# Fitting a minibinder to a pseudouridine synthase

The target is a pseudouridine synthase, possibly a single domain of it, from the Terrabacteria group of bacteria. Such enzymes convert uridine in RNA to pseudouridine.

Target sequence: MRLHQFLKDQFRLCKSEVQSFNHDHNVMVNGIPDKWLSYIIKPNDVISVDGKIYGIKKEENVYLLLNKPVGITCTNDRNVDNNLRDYVNFDKRIFPVGRLDKDSCGIIILTNDGKIFNQILDQNNHIEKEYLLHVDHPINNIFLDLMSRGVPILNRVTKPCKMEYVSPCEFKITLQEGMNRQIRRMCKFFGYRVISLQRIRIGHLVIDNLAEGQFRYLTSDEIAKLLEFNQKR

Starting binder, 74 residues: MEKELLTREEFRRIIRRAFREGKNPEDVIEELLKEIEGYEIGPKMWKKILKLLRRLLKEGLTEEEFLKIFEEVE

Modelled complex:
Amino acid sequence: MRLHQFLKDQFRLCKSEVQSFNHDHNVMVNGIPDKWLSYIIKPNDVISVDGKIYGIKKEENVYLLLNKPVGITCTNDRNVDNNLRDYVNFDKRIFPVGRLDKDSCGIIILTNDGKIFNQILDQNNHIEKEYLLHVDHPINNIFLDLMSRGVPILNRVTKPCKMEYVSPCEFKITLQEGMNRQIRRMCKFFGYRVISLQRIRIGHLVIDNLAEGQFRYLTSDEIAKLLEFNQKR
Amino acid sequence: MEKELLTREEFRRIIRRAFREGKNPEDVIEELLKEIEGYEIGPKMWKKILKLLRRLLKEGLTEEEFLKIFEEVE
């Protein structure tokens, strides 16, 4: 954050007011006056205005669960049409933990906490992700069995996974890995076209009654369970 | 309990047994899958097997056709 942005936010100034404010008030950074308005504020800098001290508070950690609709790309790049950042339009900078394909829907974690991001994506944690699939023709027990044993895609064989029958054209799959478009490629290997793909669970986080396009805060218990690796001996 | 590695020769024997006992492609596949569970299978061999099972399911192959395709795939 630059000094001009801090002053603008703290004192509710418009662009034209910031320069006059800096001139008319005694603005200091760590007790040093006459800082450039373009000065990049460092962590723990102390800003004072006319003797009153204003610290830069560290950004509070945010943990959200979004039910992502089809058509939203999991990126913070605002130059990408239908990007996640613009869709959620949250007060703080947040980023997706993992990805869902643009043509997939379901739950995704959003956070500004880099530590939890690494813990969730750490391959050694093997966090399960569960998906509900609708396909273009009826499934059978052979398909379910073969899918569960590993499928050759992208020059490797997928890890064993759990498959669960739901209805003639619907099944659940639980994965501990996420190669590029993995489930779609697995289905294509057996001649199935995926009509819809919805992520319904990430570890202990379930879609439940979270409406499409809505988000909610994670509870303290949900956050603690995601950090369970750090709480082990 | 250590599993033995599935060899091409042993798989040929499994194929012949499964086609003798199976009444349709799905029965043949079920028998094949039961028989190979007792073996360790490398990723290259598993990829070959899975491609063959996919063809059997889709097209319906005779024992002779299945063996011919298996022998041709390196």
């Amino acid at each position: 954050m630059r000094l001009h942005q801090f002053l603008k936010d703290q004192f509710r100034l418009c662009k034209s007011e910031v320069q006059s404010f800096n001139h008319d008030h005694n603005v200091m950074v760590n007790g040093i006056p006459d800082k450039w308005l373009s000065y990049i504020i460092k962590p723990n800098d102390v800003i004072s205005v006319d003797g009153k001290i204003y610290g830069i508070k560290k950004e509070e950690n945010v943990y959200l669960l979004l039910n992502k609709p089809v058509g939203i790309t999991c990126t913070n790049d605002r130059n990408v049409d239908n990007n996640l950042r613009d869709y959620v339009n949250f007060d703080k900078r947040i980023f997706p933990v993992g990805r869902l394909d643009k043509d997939s829907c379901g739950i995704i974690i959003l956070t500004n906490d880099g530590k939890i991001f690494n813990q969730i994506l750490d391959q050694n944690n093997h966090i399960e992700k569960e998906y509900l699939l609708h396909v273009d023709h009826p499934i059978n027990n052979i398909f379910l069995d073969l899918m569960s044993r590993g499928v050759p895609i992208l020059n490797r064989v997928t890890k064993p996974c759990k498959m669960e029958y739901v209805s003639p054209c619907e099944f659940k799959i639980t994965l501990q890995e996420g190669m590029n478009r993995q489930i779609r490629r697995m289905c294509k290997f057996f001649g199935y076209r995926v009509i819809s793909l919805q992520r319904i669970r990430i570890g202990h986080l379930v879609i439940d009654n979270l409406a499409e396009g809505q988000f909610r805060y994670l509870t303290s218990d949900e956050i603690a369970k995601l950090l369970e690796f750090n709480q082990k001996r | 309990m250590e599993k033995e590695l599935l060899t091409r020769e042993e798989f040929r024997r499994i194929i012949r047994r499964a086609f003798r006992e199976g009444k349709n492609p799905e029965d043949v596949i079920e028998e094949l899958l039961k028989e190979i569970e007792g073996y360790e299978i490398g990723p290259k061999m598993w990829k070959k097997i899975l491609k063959l099972l996919r063809r059997l399911l889709k097209e319906g192959l005779t024992e002779e056709e299945f063996l011919k395709i298996f022998e041709e795939v390196e």

The site combines the target's helical residues I142, L146, R149, F189 and F190 with a loop carrying G150, P152 and V157. The binder meets it with helices 2 and 3.

All structures and binding effects here are computed; none has been measured in a laboratory. Each mutant is made from, and compared with, the baseline: the best design so far. Substituted residues are always the binder's, and the residues they touch are the target's.

## 1. K47→R and R54→K

In helix 3, K47 rests on P152, while R54 lies against F189 and hydrogen-bonds to its backbone. What happens when lysine and arginine trade places?

The mutant is predicted to bind more weakly and is dropped. It has no reliable docking position, so its contacts are unknown. Both charges are retained, suggesting that side-chain shape or hydrogen bonding matters.

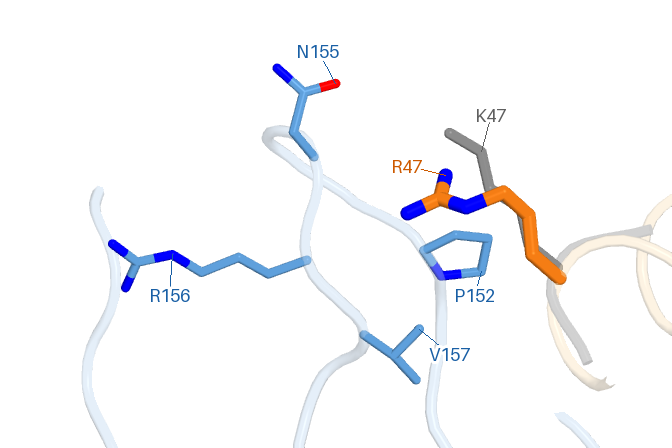
K47→R near target P152, N155, R156 and V157, with the old side chain gray, the new one orange and target residues blue. Each close-up shows one of several predicted models, with close polar atoms joined by dashes; the discussion ignores those that don't recur across predictions.

## 2. L33→F and R54→Q

L33, in helix 2, sits against L146 and R149; R54 meets F189. How do an aromatic ring and a neutral amide fare?

Binding is predicted to be much weaker, so the baseline stays. No dependable complex emerges. The ring may fit leucine's space poorly, or glutamine may fall short of F189.

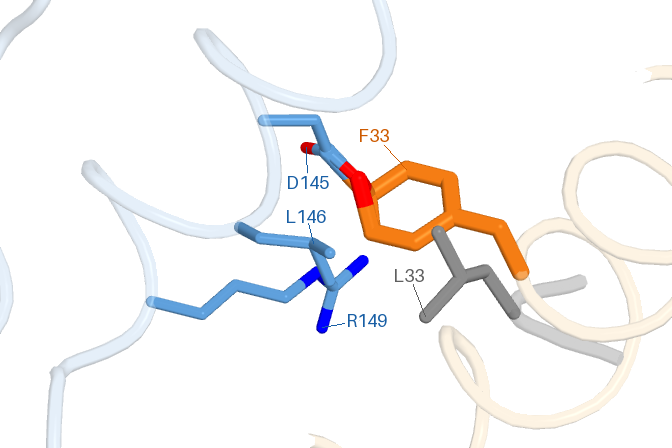
L33→F beside target D145, L146 and R149.

## 3. E26→D, G42→S and R54→H

E26 in helix 2 touches I142, loop residue G42 has no lasting contact, and R54 bonds to F189's backbone. What does this trio do?

This mutant is predicted to bind far more weakly and is discarded. Its placement is uncertain. Histidine may lack arginine's reach, though no substitution is isolated.

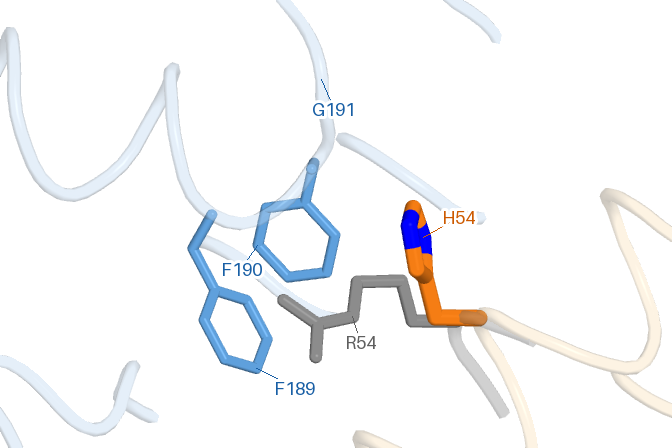
R54→H near target F189, F190 and G191.

## 4. E26→D, E37→D and K58→R

E26 touches I142, E37 in helix 2 forms a salt bridge with R149, and K58 in helix 3 makes no regular contact. Do these charge-preserving substitutions matter?

The mutant is predicted to bind more tightly and becomes the baseline. D26 still touches I142, D37 keeps the bridge, and R58 stays clear. Shorter acids may lose less freedom on binding, but the contacts reveal no cause.

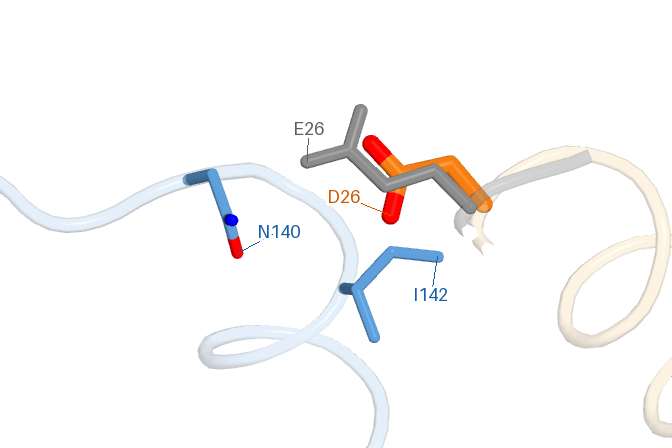
E26→D beside target N140 and I142.

## 5. I29→G and L33→K

I29, in helix 2, leans on I142, and L33 on L146 and R149. What follows from glycine and lysine here?

Predicted binding is much weaker, and neither is kept. The binder finds no convincing position. Glycine removes a nonpolar side chain and can loosen a helix, while lysine may be repelled by R149.

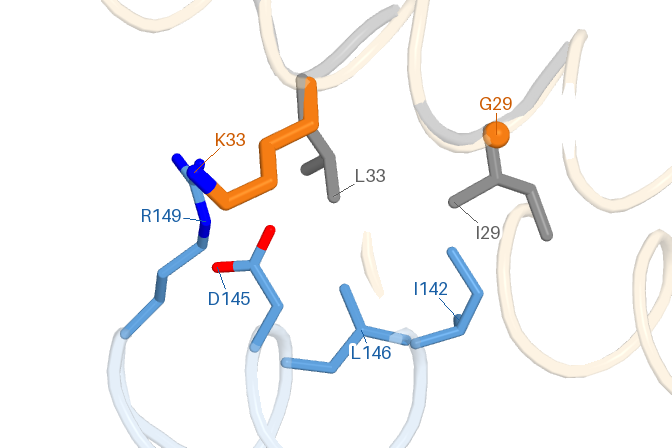
L33→K and I29→G, overlaid on the baseline's pose, near target I142, D145, L146 and R149.

## 6. I29→V, L33→Q and K51→M

I29 and L33 cover I142, L146 and R149, while K51 in helix 3 touches F189. How do valine, glutamine and methionine compare?

They are predicted to make binding far weaker, leaving the baseline unchanged. Docking is unresolved. A smaller residue at 29 and a polar one at 33 plausibly thin the hydrophobic contact.

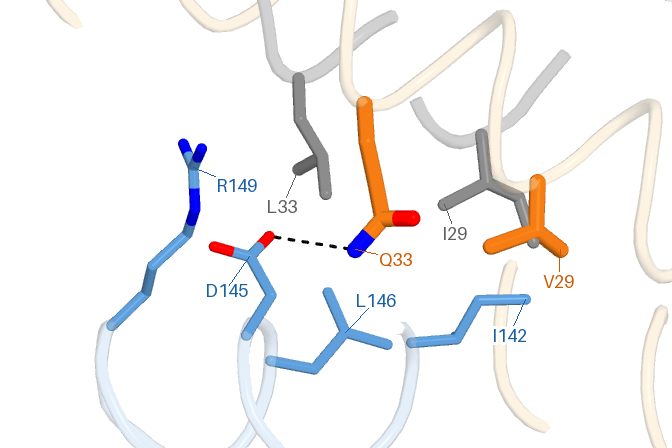
L33→Q and I29→V near target I142, D145, L146 and R149.

## 7. G38→K and L57→I

G38 in helix 2 has no persistent contact; L57 in helix 3 rests on I142. What is the effect of changing both?

Tighter binding is predicted, and both pass into the baseline. K38 stays off the target, and I57 only grazes I142 and L146, so contacts do not explain the gain. Replacing glycine may steady the helix.

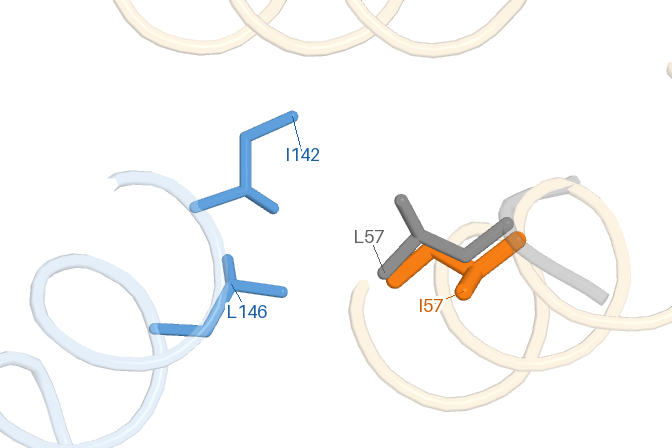
L57→I beside target I142 and L146.

## 8. L33→R, K47→R and R54→W

L33 contacts L146 and R149, K47 contacts P152, and R54 contacts F189. How does the site respond to bulkier side chains?

The mutant is predicted to bind much more weakly and is set aside. No trustworthy arrangement appears. Crowding is possible, as is repulsion between binder R33 and target R149.

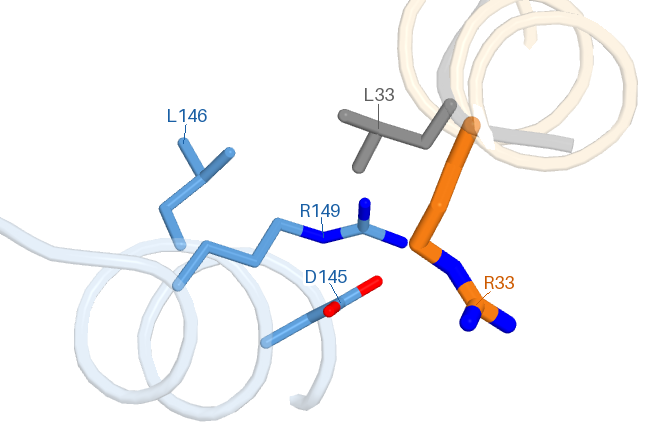
L33→R, overlaid on the baseline's pose, near target D145, L146 and R149.

## 9. E30→N, L50→A and R54→F

E30 in helix 2 touches I142. L50 in helix 3 nestles among L146, P152, F189 and F190, and R54 bonds to F189's backbone. What comes of this combination?

Far weaker binding is predicted, so it is dropped. N30 still touches I142, but A50 reaches only P152. F54 lies against F189 and F190 without the hydrogen bond. Binder W46 gains L146, while L33 loses R149. Losing packing at 50 and the bond together may outweigh the ring's contacts.

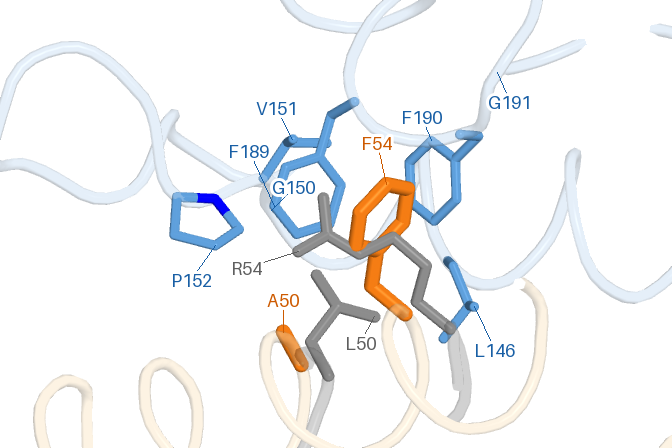
L50→A and R54→F near target L146, P152, F189 and F190.

## 10. D37→S and R54→E

D37 pairs with R149, and R54 bonds to F189's backbone. What if one loses its charge and the other reverses it?

The mutant is predicted to bind far more weakly; the baseline stands. Its position is indeterminate. Serine cannot form a salt bridge, and glutamate cannot donate arginine's hydrogen bond, so both interactions probably disappear.

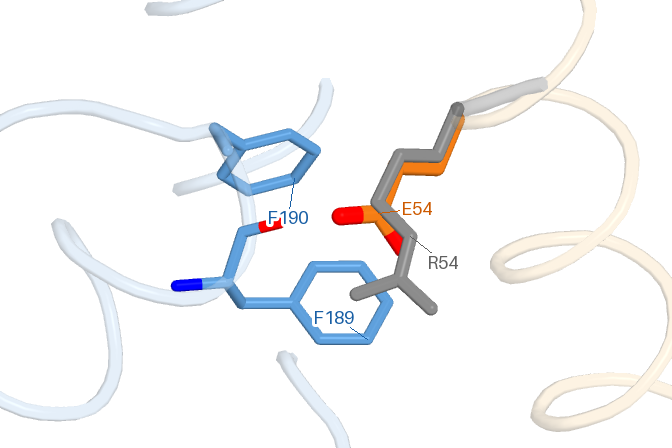
R54→E, overlaid on the baseline's pose, near target F189 and F190.

## 11. L50→F, L53→S and R54→Q

Along helix 3, L50 sits among L146, P152, F189 and F190, L53 brushes L146, and R54 meets F189. How do a ring and two polar residues perform?

Predicted binding weakens greatly, and none is retained. No reliable complex forms in the model. F50 may crowd its neighbours, while serine and glutamine offer little nonpolar surface.

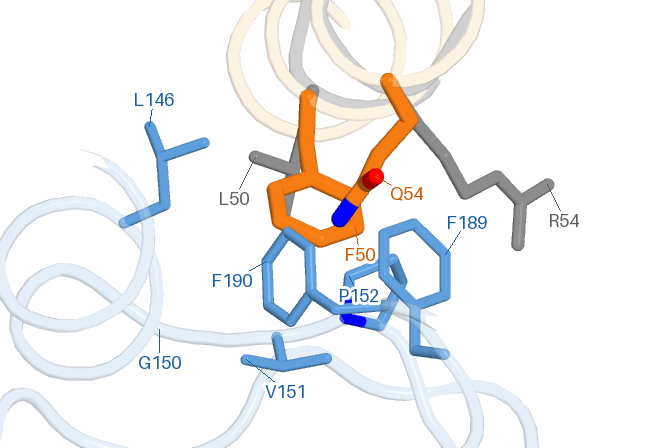
L50→F and R54→Q, overlaid on the baseline's pose, near target L146, P152, F189 and F190.

## 12. I29→Y, K47→Q and K51→H

I29 touches I142, K47 touches P152, and K51 touches F189. What does replacing all three do?

This mutant is predicted to bind much more weakly and is discarded. Its docking is uncertain. Tyrosine may fit poorly against I142, or the lysines' long aliphatic stems may be missed.

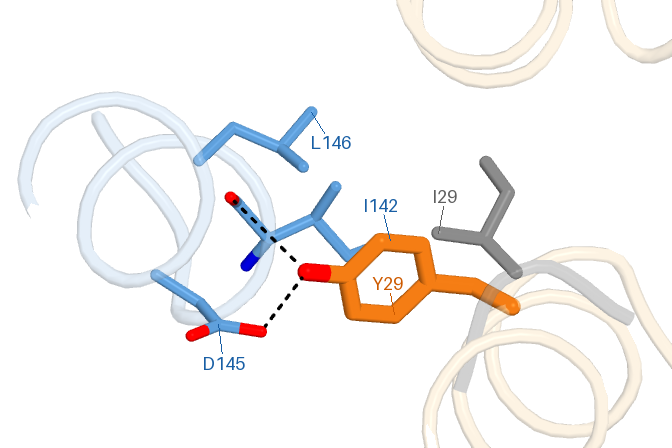
I29→Y near target I142, D145 and L146.

## 13. P43→F, R54→F and I57→S

In helix 3, P43 skims V157, R54 bonds to F189's backbone, and I57 grazes I142 and L146. What do two rings and a serine bring?

The mutant is predicted to bind more tightly and becomes the baseline. F43 spreads over P152, N155, R156 and V157, and F54 meets F143, F190 and Y192. S57 touches I142 and hydrogen-bonds to N140. Binder K47 gains F189 and L53 settles against L146, while E30 leaves I142.

Broader packing and the new bond probably compensate for arginine's loss. R54→F also appears in mutant 9, so its value seems to depend on its neighbours.

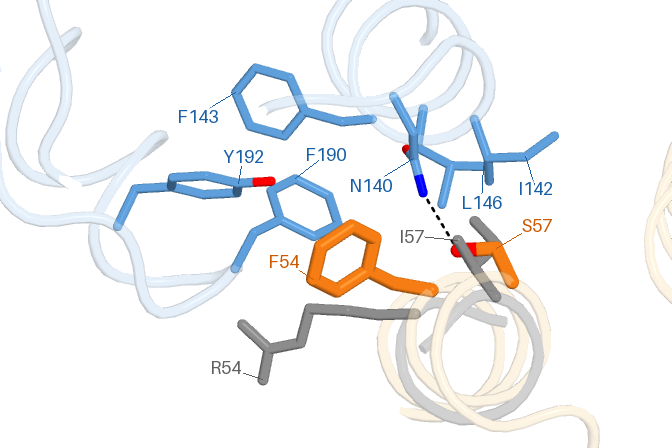
R54→F and I57→S near target N140, I142, F143, F190 and Y192, with the old binder overlaid on the new pose.

## 14. D26→P, L33→Q and D37→S

D26 brushes I142, L33 rests on L146 and R149, and D37 pairs with R149. How does this reworking of helix 2 turn out?

It is predicted to bind far more weakly and is not kept. P26 and S37 lack lasting contacts, Q33 trades packing for a hydrogen bond to D145, and binder W46 loses its bond to G150's backbone. The new bond apparently cannot offset the combined losses.

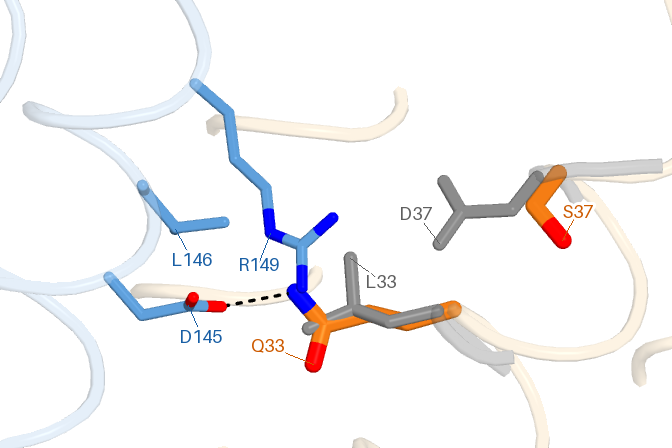
L33→Q and D37→S near target D145, L146 and R149.

## 15. M1→D, E30→Y and V73→M

M1 and V73, at the chain's ends, have no regular target contact, and E30 now has none either. Does substituting them matter?

Predicted binding is about the same, so the baseline stays. D1 and M73 remain clear, while Y30 touches I142 and D145 and hydrogen-bonds to the latter. Added contacts need not mean tighter predicted binding.

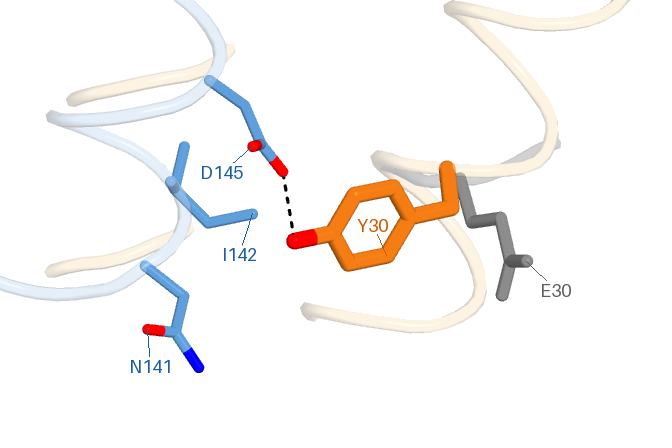
E30→Y near target N141, I142 and D145.

## 16. M1→D, L32→I and L50→S

M1 and helix 2's L32 make no sustained contact, whereas L50 sits among L146, P152, F189 and F190. What happens on replacing them?

The mutant is predicted to bind about as tightly, and the baseline is retained. D1 and I32 stay clear, and S50 only brushes leucine's former partners. Binder W46 gains L146 as L33 loses it. F43 and F54 may make position 50 more forgiving than mutant 9 suggests.

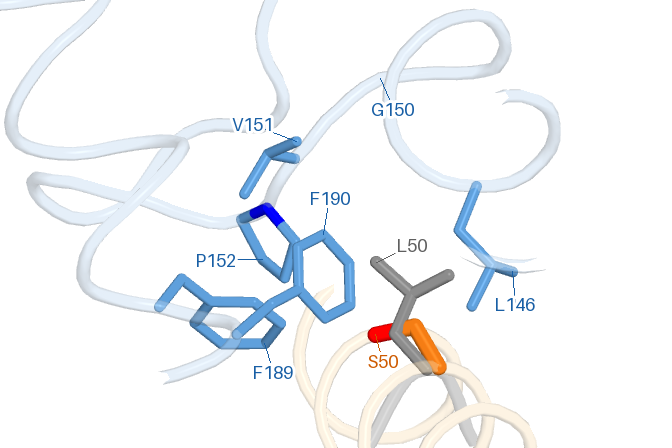
L50→S near target L146, P152, F189 and F190.

## What the target wants

Mutant 13 is the best design, predicted to bind far more tightly than the start, with a confidently modelled interface. It carries E26→D, E37→D, G38→K, P43→F, R54→F, L57→S and K58→R.

Final sequence: MEKELLTREEFRRIIRRAFREGKNPDDVIEELLKEIDKYEIGFKMWKKILKLLFRLSREGLTEEEFLKIFEEVE

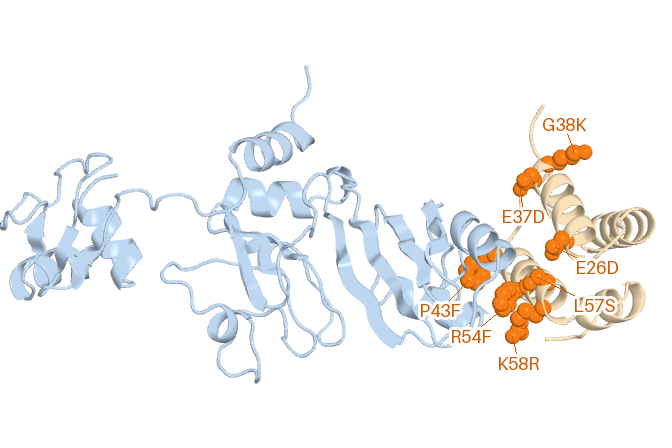
The final complex, with the target pale blue, the binder pale orange and side chains that differ from the start as orange spheres.

On binder helix 2, the predictions favor aliphatic I29 and L33 against target I142 and L146, and an acid at 37 for R149.

On helix 3, they favor F43 over the P152–V157 loop, F54 against F143, F190 and Y192, and small, polar S57 beside N140, as a set. W46, never substituted, covers R149, P152 and V157 and bonds to G150's backbone. K47 and K51 lie against F189, and L53 against L146. L50 occupies the hydrophobic centre, although serine is tolerated there in the final background.

The predictions discourage polar, charged or aromatic residues at 33, changing I29, removing the acid at 37, and replacing R54 without supporting changes. Every mutant combines substitutions, so these preferences remain inferences.